Nanobody designs against an excisionase family DNA binding domain protein from Flavobacteriaceae

Target sequence: MSSKIQVQRICEYCKEEFTAKKTTTKYCSHKCNSRHYKEKVKQAKISKSNEETTHKITLEVEKLNVLEFLTPKQVSVLLSCSIKTVYRNIKKGNIKAINFGERTIRVKRSDIDDLFKM

Starting nanobody, numbered sequentially: QVQLQESGGGLVQAGGSLRLSCAASGTNFLFPGMGWYRQAPGKERELVASITLSGRTDYADSVKGRFTISRDNAKNTVYLQMNSLKPEDTAVYYCAVVGLRGGNLPGIQIYWGQGTQVTVSS

This is the structural model for those sequences.
């Protein structure tokens, strides 16, 4: 007569109660184990991508720290929005723009910073 | 959905220091504006400090020279270092972050934390 450990555990992926042969068993099935691993890998990839994107934006913002006048593209970096959004809001008058002629549009950086004075 | 987690509040003696933190999660990479407000009993909520993505800061006159706001963009976190604390600094401190809802101005959206109590005893 073999003595087998039989314990009730909660599957870490599907959250269903199941009978395990070990006190350390984490998953009710190989399928749940595989799915949980794939989900962890997916989340790690997303996290790494987000970190890389944040780093690139931070470096771009640091380059803008010395500028008092910004192009619409540079404004889009500071607002965390598309350049199309910047142009739309300039047209609507929500963003004050200085036109130096010949399609040269500039925005005073302080006017952007002032949008977020709460 | 933006979620804000504040920490660092508590009880401290006058002259002491505290460091508040607020981590943002659940959405956008970076917020154009982040800041701290406070509200003492019987008083209106007031801006304490704010910081923009470019690093520009603004402080209430009552805290200038004693408080320092900073942000860590990699952690999507804003900090408030509070030095030389006084009993009048006693309040609930609220983290606030600002972003563009749907990319529209004036559709600026403010997201608030739940607040953390700071109590300065004499």
């Amino acid at each position: 007569m073999s003595s087998k450990i039989q314990v009730q555990r909660i599957c870490e992926y599907c959250k269903e109660e199941f009978t395990a042969k070990k006190t350390t068993t984490k998953y009710c099935s190989h399928k749940c184990n595989s799915r949980h691993y794939k989900e962890k890998v997916k989340q790690a990839k997303i996290s790494k991508s987000n970190e890389e994107t944040t780093h690139k934006i931070t470096l771009e913002v640091e380059k803008l720290n010395v500028l008092e006048f910004l192009t619409p593209k540079q404004v889009s970096v500071l607002l965390s929005c598309s350049i199309k959004t910047v142009y739309r809001n300039i047209k609507k008058g929500n963003i004050k723009a200085i036109n130096f002629g010949e399609r040269t549009i500039r925005v005073k950086r302080s006017d952007i910073d002032d949008l977020f004075k709460m | 959905q933006v979620q804000l987690q504040e920490s660092g509040g508590g009880l401290v003696q006058a002259g002491g220091s505290l460091r508040l933190s607020c981590a943002a999660s659940g959405t956008n990479f970076l917020f154009p504006g982040m800041g701290w407000y406070r509200q003492a009993p019987g008083k209106e909520r007031e801006l304490v400090a704010s910081i923009t993505l470019s690093g520009r800061t603004d402080y209430a006159d009552s805290v200038k020279g004693r408080f320092t706001i900073s942000r860590d963009n990699a952690k999507n976190t804003v900090y408030l270092q509070m030095n030389s604390l006084k009993p009048e600094d006693t309040a609930v401190y609220y983290c606030a972050v600002v972003g563009l809802r749907g990319g529209n101005l004036p559709g600026i959206q403010i997201y608030w934390g739940q607040g953390t109590q700071v109590t300065v005893s004499s």

Every structure and effect on binding described here was computed, not measured.

1. With Phe29Ser/Leu53Ser, the binder was predicted to lose affinity. Its Leu53, in CDR2, had rested against the target's Val61, while Phe29, in CDR1, had no steady partner. The variant could not be placed reliably, so lost hydrophobic contact was only a possible cause. The starting design was retained.

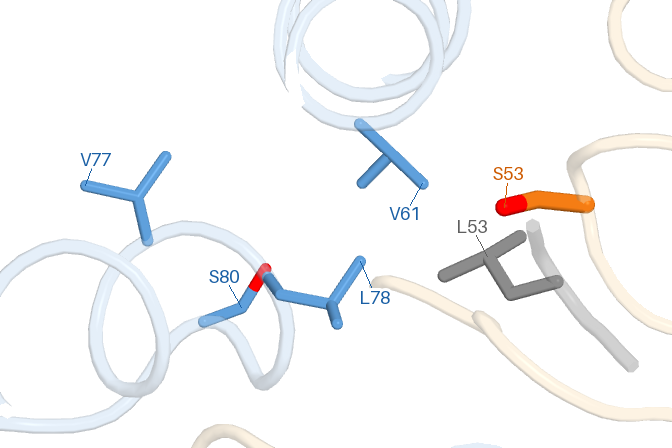
Leu53Ser near target Val61, Val77, Leu78 and Ser80, with the old side chain gray, the new one orange and the target's residues blue. In every panel, a dashed line is a polar contact in that particular model; a bond that most other predictions lack is treated as absent in the text.

2. When Ser54Gly/Gly99Arg was applied, predicted binding strengthened. In CDR2, Ser54 had only grazed the target, whereas Gly54 formed a backbone hydrogen bond to target Asn65, perhaps helped by glycine's flexibility. CDR3 position 99 made no steady contact before or after. The binder's Asp58 also gained a salt bridge to target Lys117. Neither swap could be credited alone, and both were carried forward.

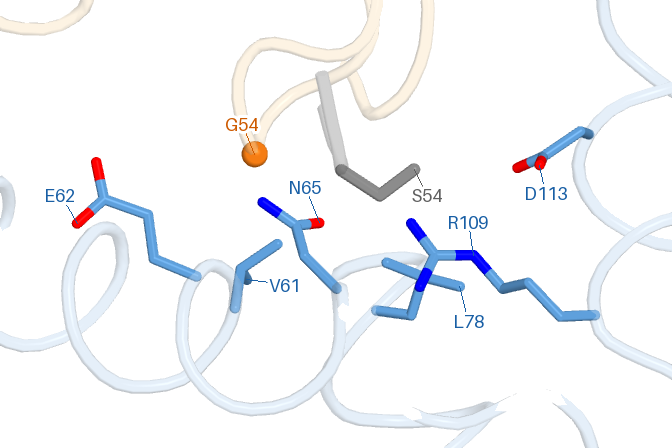
Ser54Gly with target Val61, Asn65, Leu78 and Arg109.

3. With Pro106Leu in place, the binder was expected to bind worse than the best design so far. This CDR3 proline had lain against target Arg88, Asn89 and Lys92; leucine found no lasting partner. The binder shifted, and its Arg56 and Asp58 lost their salt bridges. The swap was dropped.

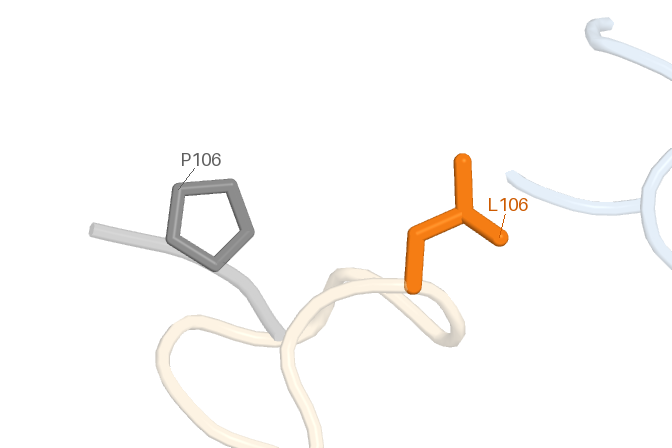
Pro106Leu, with the old binder overlaid on the new pose and no target residue near enough to draw.

4. Taking on Pro32Asp/Gly102Leu brought a large predicted loss of binding. Pro32, in CDR1, had sat against target Leu79 and Phe116, and Gly102, in CDR3, had brushed Thr85 and Arg88. A charge beside that hydrophobic pair was probably costly, but no reliable pose emerged and the leucine could also have contributed. Neither swap was kept.

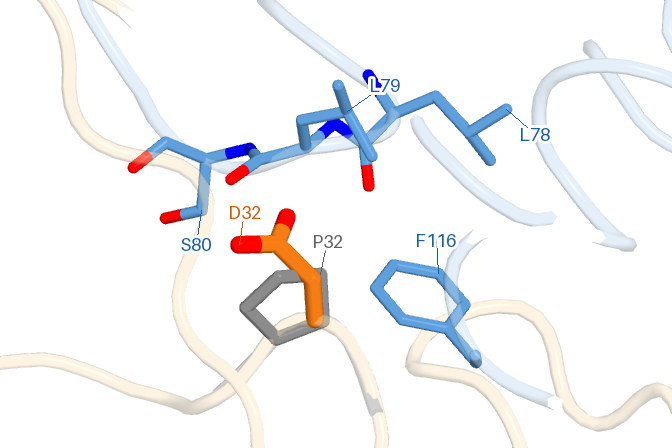
Pro32Asp, overlaid on the earlier pose, near target Leu79 and Phe116.

5. When Pro106Ser was applied, modelled binding weakened. Like leucine, serine kept none of proline's contacts with the target, and the binder moved, breaking its Gly54 hydrogen bond and Asp58 salt bridge. That two such different residues fared alike suggested that proline helped seat CDR3 in this design, and it stayed.

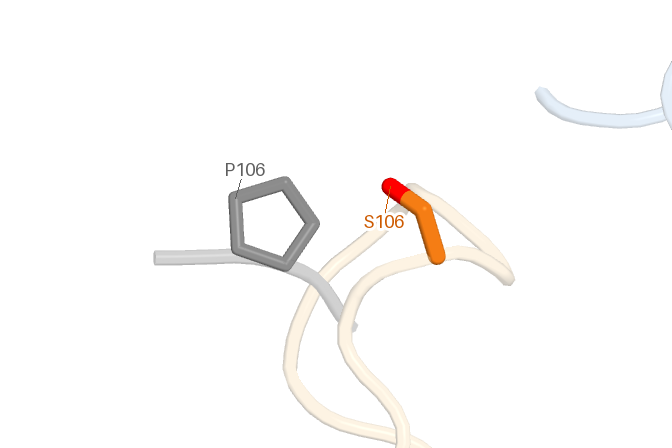
Pro106Ser, with the old binder overlaid on the new pose and no target residue within drawing range.

6. With Gly54Pro/Gly103Asn in place, predicted affinity fell. Gly54 had bonded through its backbone to target Asn65, and Gly103, in CDR3, had only skimmed Arg88. Proline restricts the backbone and lacks an amide hydrogen, which may have suited CDR2 poorly, though no dependable pose was available to check. Both swaps were dropped.

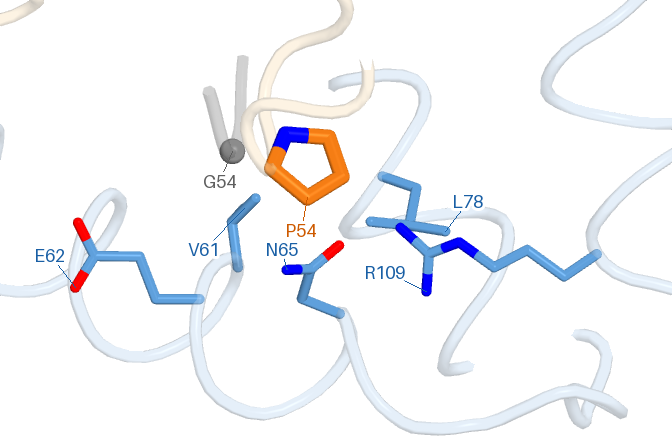
Gly54Pro near target Val61, Asn65 and Arg109.

7. Taking on Gly107Gln led to a predicted loss of binding. The glycine's backbone, in CDR3, had hydrogen-bonded to target Asn89; glutamine made no steady contact. The pose shifted and the binder's Leu100 left target Thr85 and Asn89, suggesting little room for a side chain at 107. Glycine stayed.

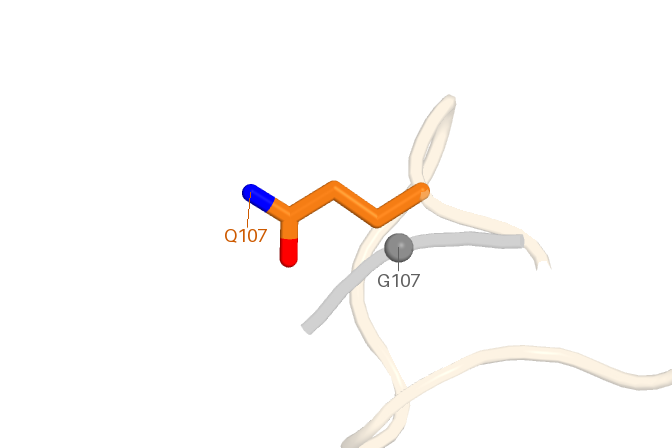
Gly107Gln, with the old binder overlaid on the new pose and no target residue close enough to show.

8. When Asp58Val/Val98Ala was applied, predicted binding stayed about the same. In CDR2, Val58 still touched target Lys117 but could not form the salt bridge. In CDR3, Ala98 kept contact with Phe116 and added Met118. The pose shifted, and new contacts, including those of the binder's Ser50, may have offset the losses. The pair was not adopted.

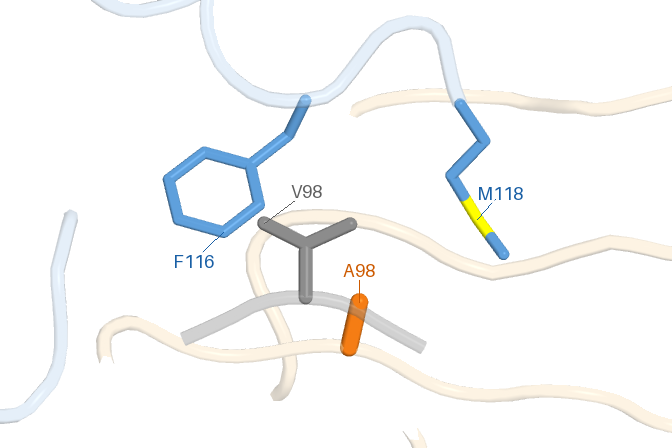
Val98Ala beside target Phe116 and Met118.

9. With Arg56Gln in place, the binder was predicted to bind far worse, and no trustworthy pose was found. This CDR2 arginine had formed a salt bridge with target Asp113 and a hydrogen bond to the backbone of Asn65. Glutamine is shorter and neutral, so arginine's reach and charge apparently outweighed any repulsion from the target's nearby Arg109. Arginine stayed.

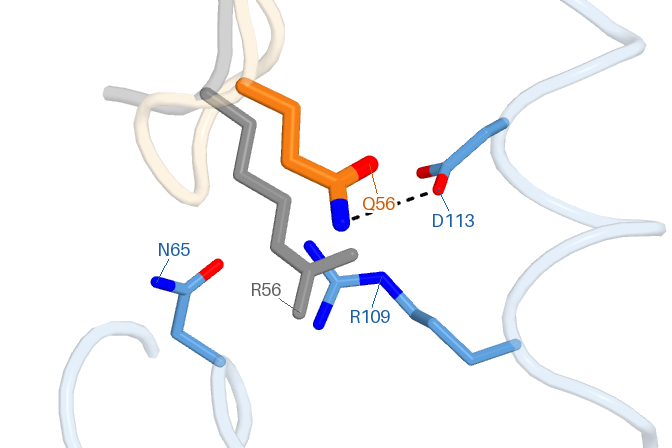
Arg56Gln among target Asn65, Arg109 and Asp113.

10. Taking on Leu30Ser/Arg101Trp produced a steep drop in predicted affinity. Leu30, in CDR1, had leaned on Thr54 and Ile57 of a target helix, and the backbone of Arg101, in CDR3, had bonded to Asn89. Serine offers little hydrophobic surface and tryptophan adds bulk, but without a credible pose neither could be singled out. Both were dropped.

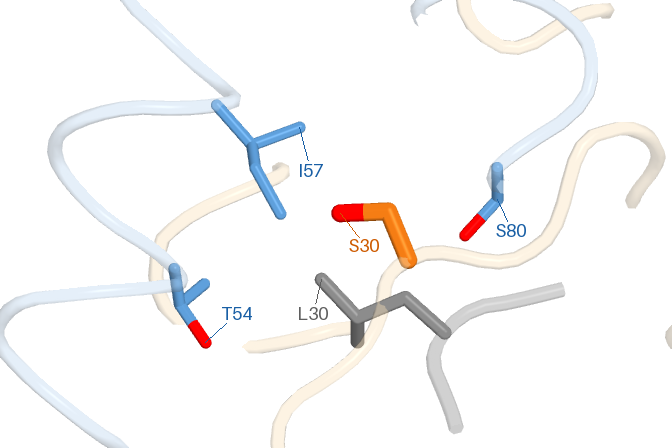
Leu30Ser near target Thr54, Ile57 and Ser80.

11. When Asn28Tyr/Ser50Tyr was applied, modelled binding strengthened. CDR1 position 28 had no steady partner either way. In CDR2, Tyr50 reached target Phe116 and Lys117, which serine had not, and the binder's Leu100 and Ile108 also closed on Phe116. Fuller burial of that ring plausibly outweighed the loss of hydrogen bonds to target Asn65 and Thr58. The pair became part of the best design so far.

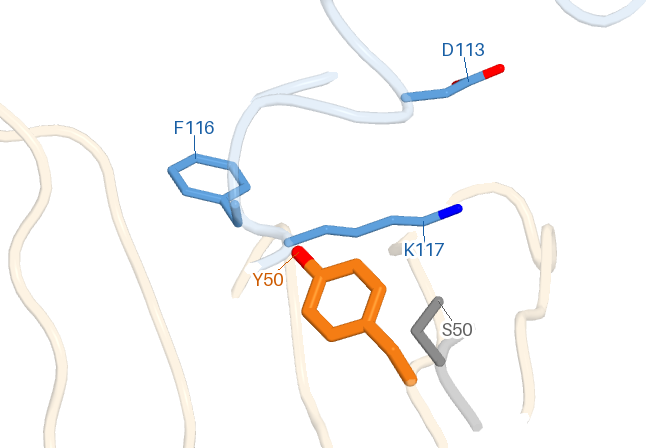
Ser50Tyr with target Asp113, Phe116 and Lys117.

12. With Asp58Leu/Ile110Val in place, the binder was expected to bind much more weakly, and its placement was uncertain. Asp58 had paired with target Lys117, and Ile110, in CDR3, had touched Met118. Since the salt bridge had been lost at little net cost in design 8, leucine's bulk or the shorter valine may have mattered more. Neither was kept.

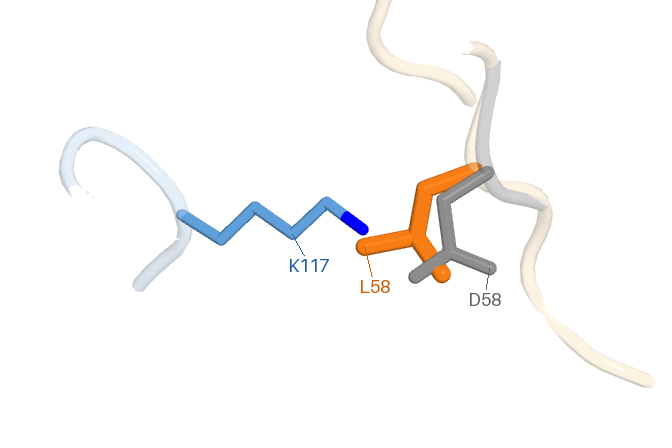
Asp58Leu, overlaid on the earlier pose, beside target Lys117.

13. Taking on Gly35Gln improved predicted binding. This CDR1 glycine had made no steady contact, whereas glutamine hydrogen-bonded to the backbone of target Phe116, and the binder's Tyr50 gained a bond to the backbone of Asp113. A long, neutral amide seemed well suited to reaching the target's exposed main chain. The swap was carried forward.

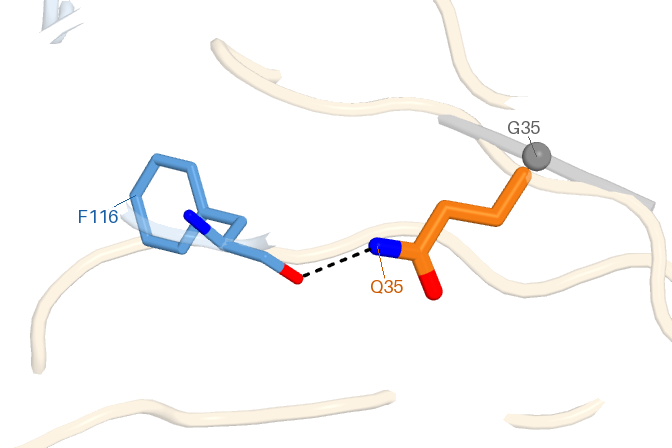
Gly35Gln beside target Phe116.

14. When Leu100Tyr was applied, predicted binding weakened sharply. This CDR3 leucine had nestled among target Leu79, Thr85, Asn89 and Phe116; tyrosine kept only the first two. The binder's Tyr50 also lost Phe116, so the larger, flat ring probably fitted badly and disturbed the surrounding packing. Leucine stayed.

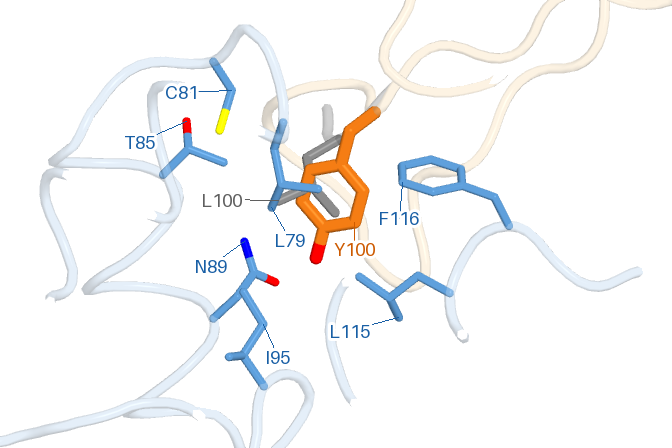
Leu100Tyr among target Leu79, Thr85, Asn89 and Phe116.

15. With Pro106Ile/Gly107Leu in place, computed affinity fell a long way. Position 106 traded target Lys92 for Asn94, and position 107 lost its backbone bond to Asn89. As in design 7, replacing Gly107 coincided with Leu100 leaving target Thr85 and Asn89, although isoleucine may have shared the blame. Both swaps were dropped.

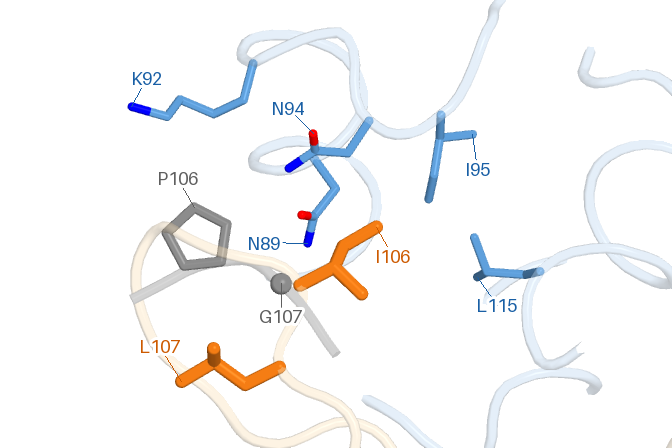
Pro106Ile/Gly107Leu near target Asn89, Lys92 and Asn94.

16. Taking on Gly103Asn/Asn104Lys left predicted binding essentially unchanged. Position 103 kept its backbone hydrogen bond to target Arg88, and position 104 still only grazed that residue, so these side chains seemed to matter little. This also pointed to Gly54Pro as the likelier problem in design 6. The pair was not adopted.

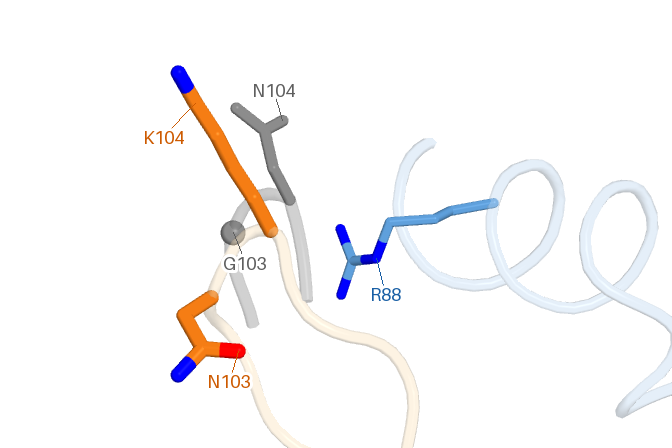
Gly103Asn/Asn104Lys beside target Arg88.

17. When Asp58Ser/Pro106Asn was applied, predicted binding strengthened. Ser58 replaced the salt bridge to target Lys117 with a hydrogen bond. Asn106 kept proline's contact with Lys92, unlike the other replacements tried there. The binder's Leu100 gained target Leu115 but lost Leu79. These exchanges did not clearly explain the gain or separate the swaps, and both were kept.

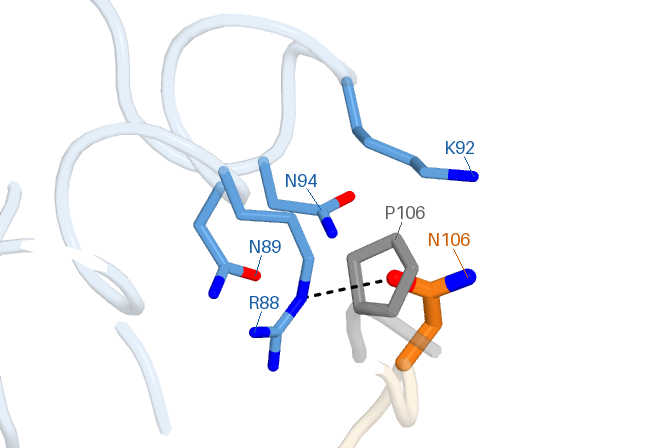
Pro106Asn near target Arg88, Asn89, Lys92 and Asn94.

Design 17 was the best overall, carrying Asn28Tyr/Gly35Gln/Ser50Tyr/Ser54Gly/Asp58Ser/Gly99Arg/Pro106Asn. It was predicted to bind far better than the starting nanobody, with moderate confidence in the modelled interface.

Final sequence: QVQLQESGGGLVQAGGSLRLSCAASGTYFLFPGMQWYRQAPGKERELVAYITLGGRTSYADSVKGRFTISRDNAKNTVYLQMNSLKPEDTAVYYCAVVRLRGGNLNGIQIYWGQGTQVTVSS

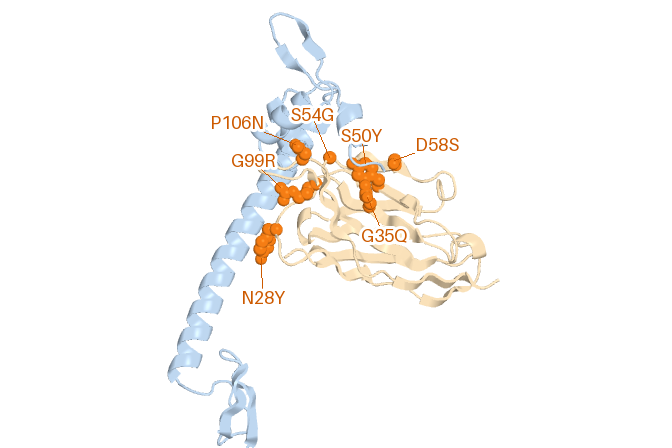
The whole final complex, with the target pale blue, the binder pale orange and side chains that differ from the start as orange spheres.

The predictions favored a binder that surrounded target Phe116 with nonpolar surface, supplied by Pro32, Tyr50, Val98, Leu100 and Ile108, and reached its backbone with Gln35. Single swaps gave the clearest support to glutamine at 35, leucine at 100, glycine at 107 and arginine at 56, opposite target Asp113. Less directly, the models favored leucines at 30 and 53 against target Ile57 and Val61, and a small polar residue at 58 facing Lys117. CDR3 met target Arg88 largely through its backbone, while proline or asparagine at 106 kept contact with Lys92.

The predictions argued against neutralizing the binder's Arg56, an aromatic ring at 100, a large side chain at 107, and leucine or serine at 106. More tentatively, since these were tried only in pairs, they disfavored a charge at 32, proline at 54, leucine at 58 and serine at 30 or 53.